# Designing an antibody against an acyl-CoA thioester hydrolase

An arginine in a short loop is the landmark of this site on an acyl-CoA thioester hydrolase from Hyphomicrobiales. The site also takes in the flanking strands, a helix and the end of the chain. Our binder is an antibody Fv. All structures here are computed, so read every effect on binding as a prediction rather than a measurement.

Target: MSGLVTFVGVAHPWMCDVMGHMNVRHYAAMFDDASFQLLGHIAGKIPDAGFGWADMRSTTEYKREVQAGDLLTIRSHVVKIGRSSLTFRQTMVGSLDGELRAVNETTTVHFDQVARRSMPLEPEMRVRAEQLLAE

Starting design: VH: DVQLVESGGGLVQPGGSLRLSCTVSGIIYRSNAITWVRQAPGKGLEYIGYITNSGSTRYADSVKGRFTISKDTSKNTVYLQMNSLRAEDTAVYYCARDRRALSALDLWGQGTLVTVSS VL: DIQMTQSPSTLSASVGDRVTITCQSSQNISDDGSVSWYQQKPGKAPKLLIYWDATLQSGVPSRFSGSGSGTEFTLTISSLQPDDFATYYCAGREFGKWITFGQGTKLEIK

Computed backbone of the complex, before any changes:
Amino acid sequence: MSGLVTFVGVAHPWMCDVMGHMNVRHYAAMFDDASFQLLGHIAGKIPDAGFGWADMRSTTEYKREVQAGDLLTIRSHVVKIGRSSLTFRQTMVGSLDGELRAVNETTTVHFDQVARRSMPLEPEMRVRAEQLLAE
Amino acid sequence: DVQLVESGGGLVQPGGSLRLSCTVSGIIYRSNAITWVRQAPGKGLEYIGYITNSGSTRYADSVKGRFTISKDTSKNTVYLQMNSLRAEDTAVYYCARDRRALSALDLWGQGTLVTVSS
Amino acid sequence: DIQMTQSPSTLSASVGDRVTITCQSSQNISDDGSVSWYQQKPGKAPKLLIYWDATLQSGVPSRFSGSGSGTEFTLTISSLQPDDFATYYCAGREFGKWITFGQGTKLEIK
């Protein structure tokens, strides 16, 4: 399996509806946590008042329901490196069966929070993102 | 450190064939590609084509159908097979590392001369 | 494909001069695209100077700088040194696509 492991967790019963299926808000939360891990790895630091990431687009495809008690793993990889942006794909699978549950693709922009505009990726961010590029 | 060394250049007659080698020493990231660029005497740089780590290739229109890029991963070598050579193919041929993170050719070999003449 | 047009074709300058070389792309260079700059001395392979429009390659002197956006990009040498007399090429590309070179600018000693 390709990509960095960016999330490992459990679909707890309180995350699920009366049918025992995990609600989409928890997929979103898990993908968001995974994106923090990925971007933290690429940046080598966490955002502060002057610098951050601004999501431009995020798309999630749900392939199979997640049931209460399921063990989940998300792997993330980079699919495009732009001047100021990164596009990455995140794959949620069952930790035991390896079968696909959902896929997220997000484009985010390196952002100067003081100037309120995009800024180029730093050289070291490019090197770390390169190591995570899908072929 | 990574180095690229071209070999196989020489004199060839029009209509002939020649195979150039680009030997890579050191570690290449899986997302890098090897690109061939040529320079005719007194002229600028001309992109020829590339091969990715997965083996995908692309060629400039001027050489499409005549040139083939391949690789032998066991020998860390990329090949440029040149068929149906013409006088206008006379050039120094460079191989270069295409770094996707840099969107640039950050490492170049020394070049090998191909002369196509009667 | 992107076409890159350099100007001037030849530039004469003296040591200590500030020089600027311009490269024009046939299409707007989007966030996915970039311009890189190369130096080539006679009988030698090209050497990367600038990538992603303005980022200096490791080991390249700080007197070199790049700028530009859209369709116009420049390479500037703030104080020309004897080692800088060479031919300079720009190159444009979109992510995952091939590189297109400008025709070159020969920088000569006045």
């Amino acid at each position: 399996m390709s990509g960095l492991v960016t999330f490992v967790g459990v679909a707890h019963p309180w995350m699920c509806d009366v049918m025992g299926h995990m609600n989409v808000r928890h997929y979103a939360a898990m993908f968001d946590d995974a994106s923090f891990q990925l971007l933290g790895h690429i940046a080598g630091k966490i955002p502060d008042a002057g610098f951050g990431w601004a999501d431009m687009r995020s798309t999630t495809e749900y392939k199979r329901e997640v049931q209460a008690g399921d063990l989940l793993t998300i792997r993330s990889h980079v699919v495009k490196i732009g001047r100021s942006s990164l596009t990455f794909r995140q794959t949620m699978v069952g930790s035991l069966d390896g079968e696909l549950r959902a896929v997220n693709e997000t484009t985010t922009v390196h952002f100067d929070q003081v100037a309120r505009r995009s800024m180029p990726l730093e050289p070291e961010m490019r090197v770390r993102a390169e190591q995570l590029l899908a072929e | 450190d990574v180095q690229l060394v071209e070999s196989g250049g020489g004199l060839v007659q029009p209509g002939g064939s020649l195979r150039l080698s680009c030997t890579v020493s050191g570690i290449i990231y899986r997302s890098n590609a090897i690109t061939w660029v040529r320079q005719a005497p007194g002229k600028g740089l001309e992109y020829i084509g590339y091969i990715t780590n997965s083996g995908s290739t692309r060629y400039a229109d001027s050489v499409k159908g005549r040139f083939t890029i391949s690789k032998d991963t066991s020998k860390n070598t990329v090949y440029l097979q040149m068929n149906s050579l013409r006088a206008e193919d006379t050039a120094v041929y460079y191989c270069a590392r295409d770094r996707r993170a840099l969107s640039a050719l950050d490492l170049w070999g020394q070049g090998t001369l191909v002369t196509v003449s009667s | 494909d992107i076409q890159m047009t350099q100007s001037p074709s030849t530039l004469s300058a003296s040591v200590g001069d500030r020089v600027t070389i311009t490269c024009q792309s046939s299409q707007n260079i989007s966030d996915d695209g970039s311009v890189s700059w190369y130096q080539q001395k006679p009988g030698k392979a090209p050497k990367l100077l600038i990538y992603w429009d303005a980022t200096l390659q490791s080991g390249v002197p700080s007197r070199f700088s790049g700028s530009g956006s859209g369709t116009e990009f420049t390479l500037t040498i703030s104080s020309l040194q004897p080692d800088d007399f060479a031919t300079y090429y720009c190159a444009g590309r979109e992510f995952g696509k091939w590189i297109t070179f400008g025709q070159g600018t020969k920088l000569e000693i006045k």

Numbering is sequential along each chain. Binder residues are marked VH or VL, and unmarked residues belong to the target. Each variant is built on the best design so far, called the parent.

At the start, VL covers the target loop. VL Asp31 in CDR-L1 hydrogen-bonds to Arg83, Ser84 and Ser85, while VL Asp32 pairs with Lys80. In CDR-L2, VL Trp52 rests against Gly82, Arg83 and Arg126, and VL Asp53 pairs with Arg83. From CDR-H3, VH Arg99 forms a salt bridge with the helix residue Glu130. CDR-H1 and CDR-H2 reach Leu133 and Glu135 in the tail.

## 1. CDR-H3 and CDR-L1

What VH Arg99→Gly with VL Ser34→Pro does to predicted binding is weaken it greatly. Glycine cannot replace the salt bridge to Glu130, and proline may distort CDR-L1, where the serine only grazes Arg83. The variant has no reliable modelled pose, so both explanations are inferences. The parent stays.

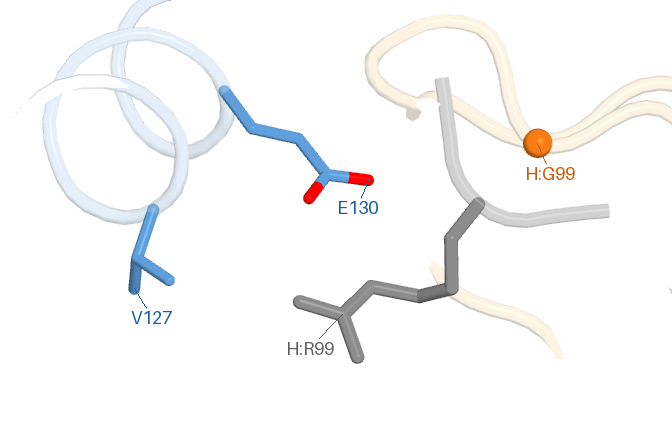
VH Arg99→Gly near Val127 and Glu130, with the old side chain gray, the new one orange and target residues blue. Only one of the repeated predictions is pictured each time, with dashes for its possible hydrogen bonds; the discussion ignores those that don't recur across predictions.

## 2. CDR-H3 and CDR-L1

Basically, VH Arg100→Gln with VL Gly33→Ala pushes predicted binding upward. The arginine lies against Leu133 and hydrogen-bonds to the Ala134 backbone, whereas glutamine bonds to the Ile81 backbone. VL Ala33 keeps its backbone bond to Arg83 and may stiffen its loop. However, CDR-H2 loses its hydrogen bonds to Glu135, so the contacts do not readily explain the gain. This variant becomes the parent.

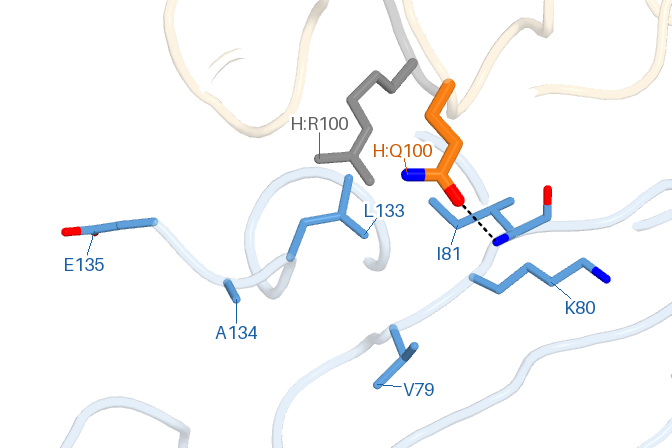
VH Arg100→Gln with target Ile81, Leu133, Ala134 and Glu135.

## 3. CDR-H2 and CDR-L2

For VH Asn53→Leu with VL Asp53→Tyr, the computed binding outlook is likely neutral. Leucine gives up only a marginal contact with Glu135. Tyrosine trades the Arg83 salt bridge for packing, and VL Ala33 loses its bond to that residue. Aromatic rings sit well against arginine, which may offset the losses. We keep the parent.

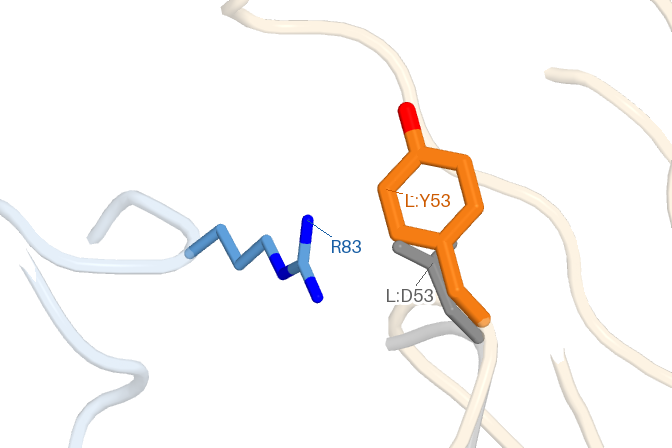
VL Asp53→Tyr beside target Arg83.

## 4. CDR-H1, CDR-H3, CDR-L1 and CDR-L3

For the variant with VH Ser31→Ala, VH Gln100→Glu, VL Asp31→Trp and VL Glu94→Asp, predicted affinity declines sharply. No dependable pose emerges. In the parent, VH Ser31 and VH Gln100 bond to the backbones of Ala134 and Ile81, VL Asp31 pairs with Arg83, and VL Glu94 has no lasting contact. Replacing a small acid with bulky tryptophan is a plausible cause, though it is not isolated. The parent stays.

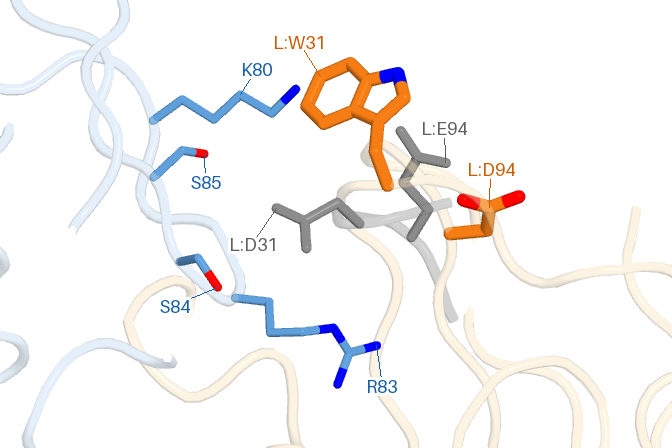
VL Asp31→Trp and VL Glu94→Asp laid onto the parent's pose, with target Lys80, Arg83, Ser84 and Ser85.

## 5. CDR-L1 and CDR-L3

Due to VL Ala33→Phe and VL Phe95→Trp, the modelled interaction is reinforced. VL Phe95 has no stable contact in the parent. Tryptophan, with its larger ring system and NH donor, lies against Lys80 and Ile81 and hydrogen-bonds to the Ile81 backbone. VL Phe33 retains the backbone bond to Arg83.

New packing also appears between VH Arg99 and Glu130, VL Ile29 and Arg83, and VL Asp31 and Gly82. We cannot divide the credit between the mutations, and both enter the new parent.

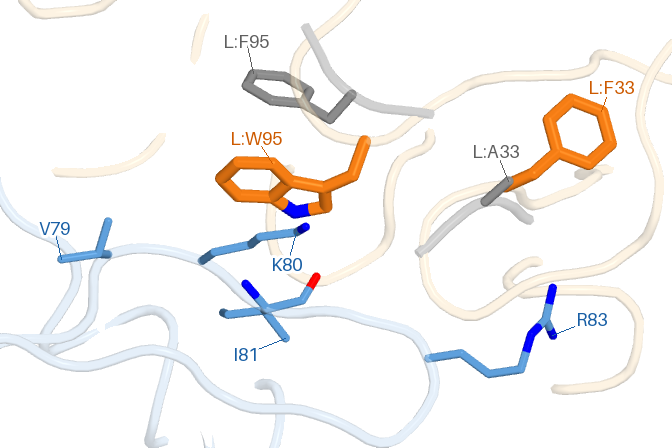
VL Phe95→Trp and VL Ala33→Phe with target Val79, Lys80, Ile81 and Arg83.

## 6. CDR-H3 and CDR-L2

What VH Ala101→Ser with VL Thr55→Val is expected to do to binding is weaken it. Serine keeps alanine's packing against Arg126 and Glu130 and adds hydrogen bonds to them, while valine loses only a faint contact with Pro123. Further hydrogen bonds appear elsewhere, so the contacts do not explain the decline. Perhaps taking the serine hydroxyl out of water costs more than its bonding repays. Neither mutation is kept.

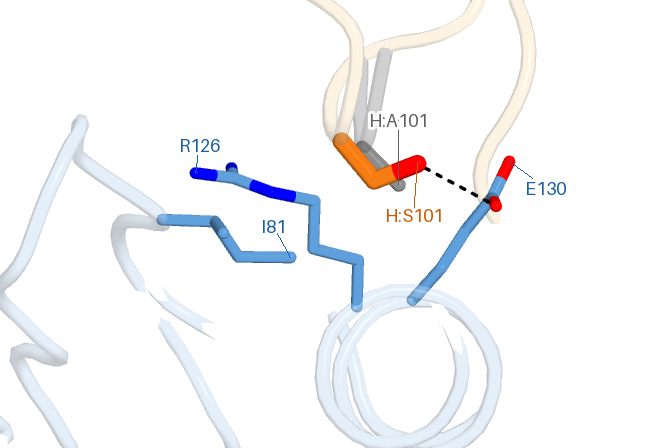
VH Ala101→Ser with target Ile81, Arg126 and Glu130.

## 7. CDR-H3 and CDR-L1

Basically, VH Arg99→Leu with VL Ile29→Val pushes predicted binding far downward. Leucine only brushes Glu130, where arginine supplies both packing and a salt bridge. The shorter valine likewise withdraws from Arg83. New backbone hydrogen bonds elsewhere do not compensate. Together with variant 1, this suggests that Glu130 favors a long, positive partner. The parent stays.

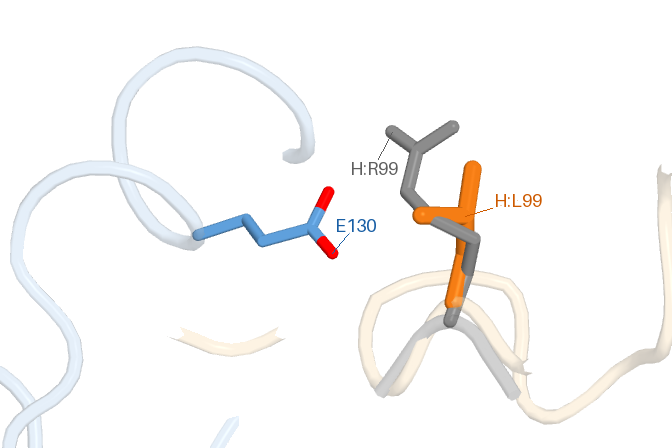
VH Arg99→Leu beside target Glu130.

## 8. CDR-H2, CDR-L1 and CDR-L2

With VH Asn53→His, VL Ser30→Ile, VL Asp31→Tyr and VL Asp53→Leu, the computed binding outlook is strongly negative. The variant cannot be placed with confidence. VH Asn53 has no persistent contact in the parent, but the mutated VL positions all engage Arg83. Larger, uncharged side chains remove the VL Asp53 salt bridge and probably disrupt the hydrogen bonds from VL Asp31 to the target loop. We keep the parent.

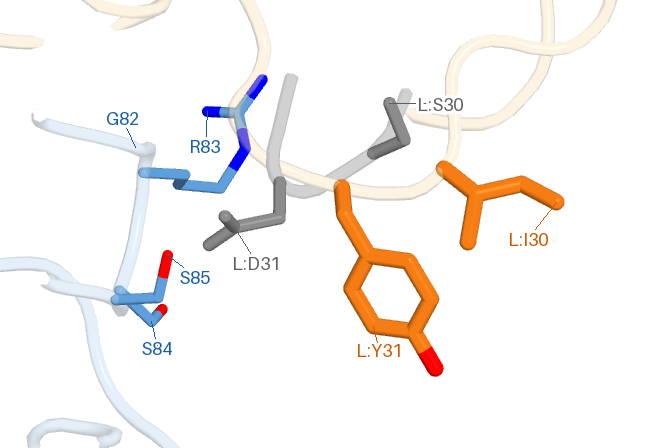
VL Asp31→Tyr and VL Ser30→Ile laid onto the parent's pose, with target Gly82 through Ser85.

## 9. CDR-H3 and CDR-L1

For the VH Arg99→Ala, VL Ser34→Arg variant, predicted affinity declines steeply. Alanine cannot pair with Glu130, and the new arginine may crowd or repel Arg83, which the serine scarcely reaches. Without a trustworthy pose, we cannot check either idea. The parent stays.

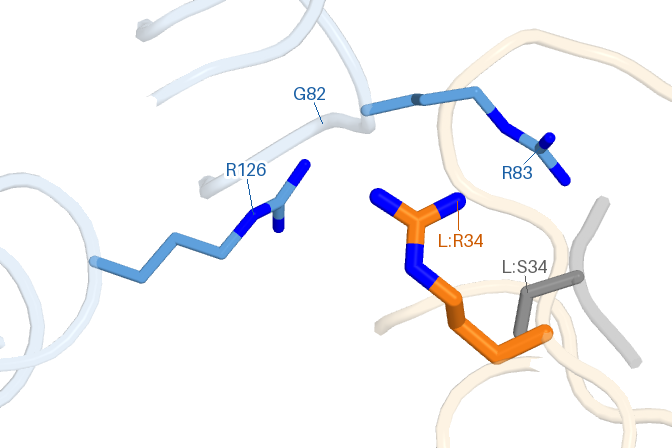
VL Ser34→Arg with target Gly82, Arg83 and Arg126.

## 10. CDR-H3 and CDR-L1

Due to VH Ala101→Asn and VL Ser30→Trp, the modelled interaction is severely undermined. In the parent, the alanine fits against Arg126 and Glu130, and the serine's backbone bonds to Arg83. Both replacements are larger, so crowding is a reasonable guess, although the variant's pose is uncertain. Neither is carried forward.

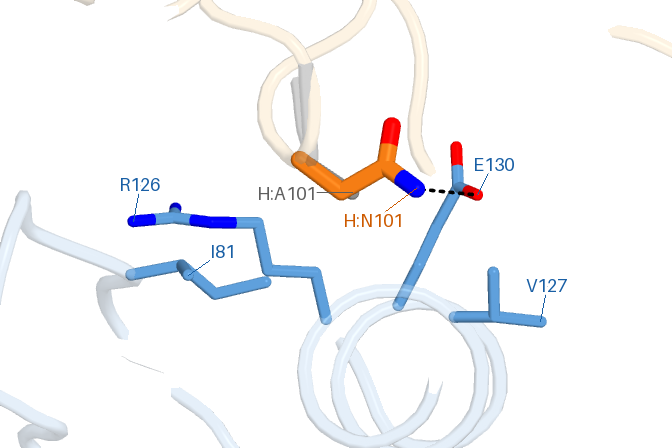
VH Ala101→Asn with target Ile81, Arg126, Val127 and Glu130.

## 11. CDR-H1, CDR-H3 and CDR-L1

What VH Arg30→Pro, VH Ser31→Ala, VH Arg99→Pro and VL Asp31→Gln do to predicted binding is weaken it. The CDR-H1 positions let go of Leu133, and the Glu130 salt bridge disappears. Of the aspartate's network across the target loop, the longer, neutral glutamine retains only a backbone bond to Arg83, and other VL contacts loosen too.

VH Ser54 gains a bond to Glu135, and VH Gln100 engages Lys80 and Ile81, which may cushion these losses. The parent stays.

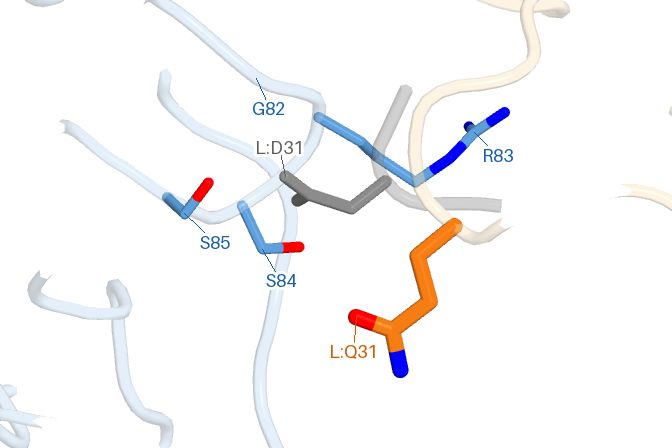
VL Asp31→Gln with target Gly82 through Ser85.

## 12. CDR-H1, CDR-L1 and the VL framework

Basically, VH Arg30→Pro, VH Ser31→Ala, VL Asp32→Ile and VL Tyr51→Pro push expected binding sharply downward. VH Pro30 sheds only marginal tail contacts, and VH Ala31 still meets Leu133. Isoleucine, however, forfeits the Lys80 salt bridge. The framework tyrosine merely skims Pro123 and Arg126, but proline there could disturb the neighboring VL Trp52. Either VL mutation could contribute to the loss. We keep the parent.

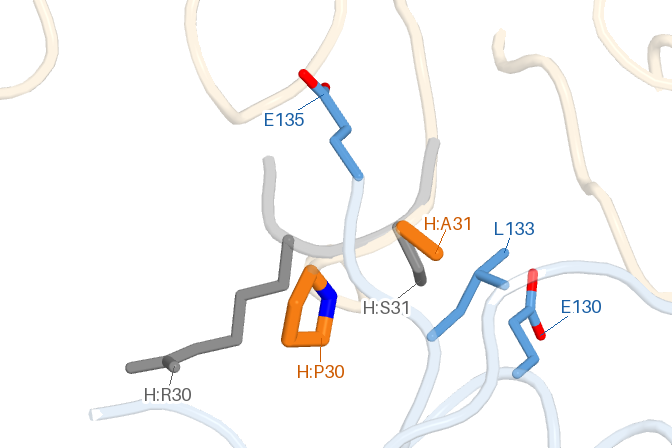
VH Ser31→Ala and VH Arg30→Pro with target Glu130, Leu133 and Glu135.

## 13. CDR-H1, CDR-H3 and CDR-L1

For VH Tyr29→Ile, VH Arg30→Ser, VH Gln100→Arg and VL Ile29→Lys, the computed binding outlook is likely positive. VH Arg100 keeps glutamine's packing against Leu133 and adds a salt bridge to Glu135 and a backbone bond to Glu130. Neither new CDR-H1 residue holds a target contact, and VH Ser31 leaves Leu133. VL Lys29 still lies against Arg83 despite their like charges.

Pairing with the acidic tail may outweigh that repulsion, but no mutation is tested alone. The whole set enters the new parent.

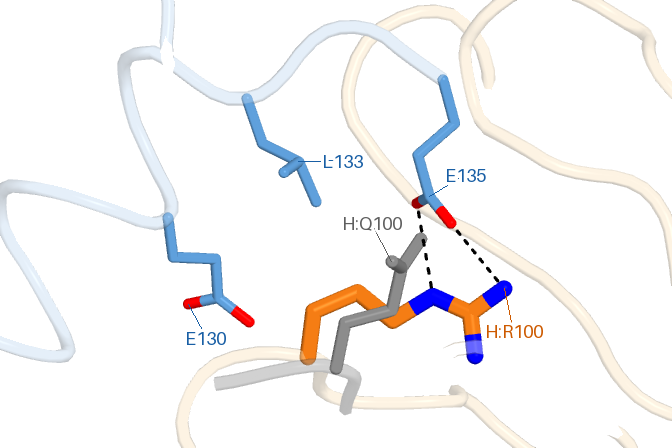
VH Gln100→Arg with target Glu130, Leu133 and Glu135.

## 14. CDR-H2 and CDR-H3

For the VH Asn53→Met, VH Arg100→Gln variant, predicted affinity declines. Methionine exchanges a hydrogen bond to the Leu133 backbone for packing against Leu133 and Glu135. Glutamine loses the Glu135 salt bridge and the Glu130 bond, and VL Trp95 no longer packs against Ile81. The same glutamine mutation accompanies a gain in variant 2, so the partner mutation or the surrounding design probably matters. The parent stays.

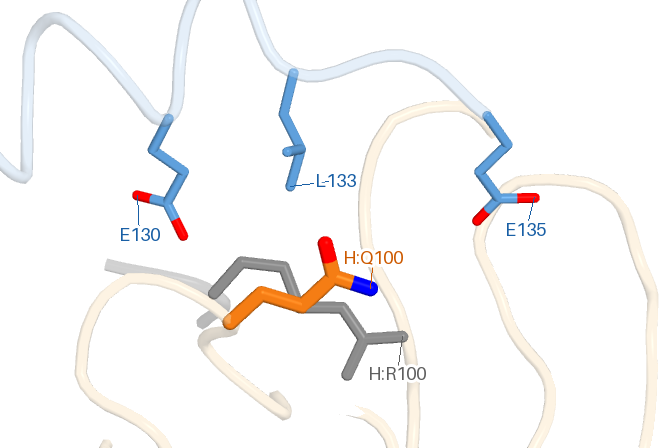
VH Arg100→Gln with target Glu130, Leu133 and Glu135.

## 15. CDR-H2, CDR-L1 and CDR-L2

Due to VH Asn53→Pro, VL Asp31→Gln, VL Asp32→Tyr and VL Trp52→Asp, the predicted interaction is greatly undermined. No convincing pose results. The mutations replace the partner of the Leu133 backbone, the acid that bonds across the target loop, the acid paired with Lys80, and the ring covering Gly82, Arg83 and Arg126. Their effects cannot be separated, and the parent stays.

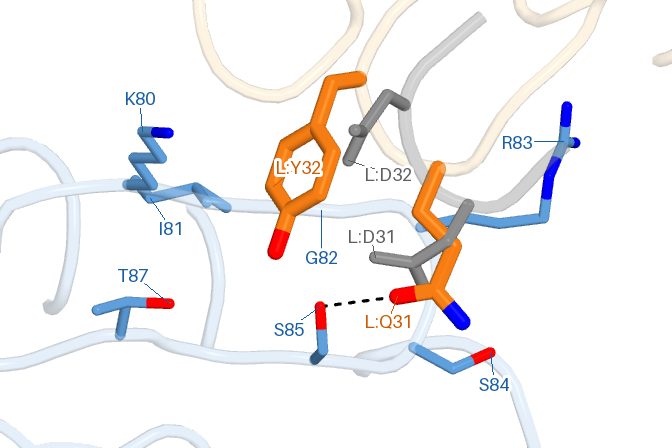
VL Asp31→Gln and VL Asp32→Tyr with target Lys80 through Ser85 and Thr87.

## What this target wants from a binder

Variant 13 is the best design overall and is predicted to bind far better than the start. It carries VH Tyr29→Ile, VH Arg30→Ser, VL Ile29→Lys, VL Gly33→Phe and VL Phe95→Trp, with VH Arg100 restored.

Final design: VH: DVQLVESGGGLVQPGGSLRLSCTVSGIIISSNAITWVRQAPGKGLEYIGYITNSGSTRYADSVKGRFTISKDTSKNTVYLQMNSLRAEDTAVYYCARDRRALSALDLWGQGTLVTVSS VL: DIQMTQSPSTLSASVGDRVTITCQSSQNKSDDFSVSWYQQKPGKAPKLLIYWDATLQSGVPSRFSGSGSGTEFTLTISSLQPDDFATYYCAGREWGKWITFGQGTKLEIK

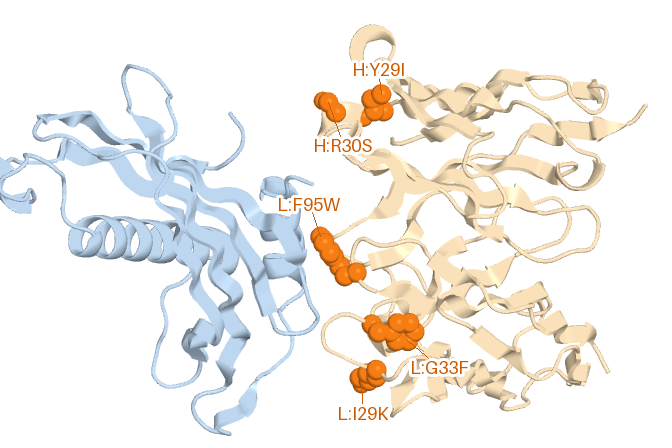
The final complex, with the target pale blue, the binder pale orange and side chains that differ from the start as orange spheres.

The predictions favor a binder that matches the charge of each side of the site, though every variant combines mutations, so single-position preferences are inferred. On the basic side, they favor short acids: VL Asp31 for the Gly82–Ser85 stretch and VL Asp32 for Lys80. VL Asp53 pairs with Arg83, but tyrosine appears tolerated there. Broad aromatic surfaces complete the fit, with VL Trp52 over Gly82, Arg83 and Arg126, and VL Trp95 spanning Val79–Ile81 and Leu133.

On the acidic side, they favor VH Arg99 for Glu130 and, in the final setting, VH Arg100 for Glu135, with the small, nonpolar VH Ala101 against the helix. They argue against removing the charge of VH Arg99, VL Asp31 or VL Asp32, against bulk in place of VL Ser30 or VL Asp31, against polar replacements for VH Ala101, and against prolines in or beside the contacting loops.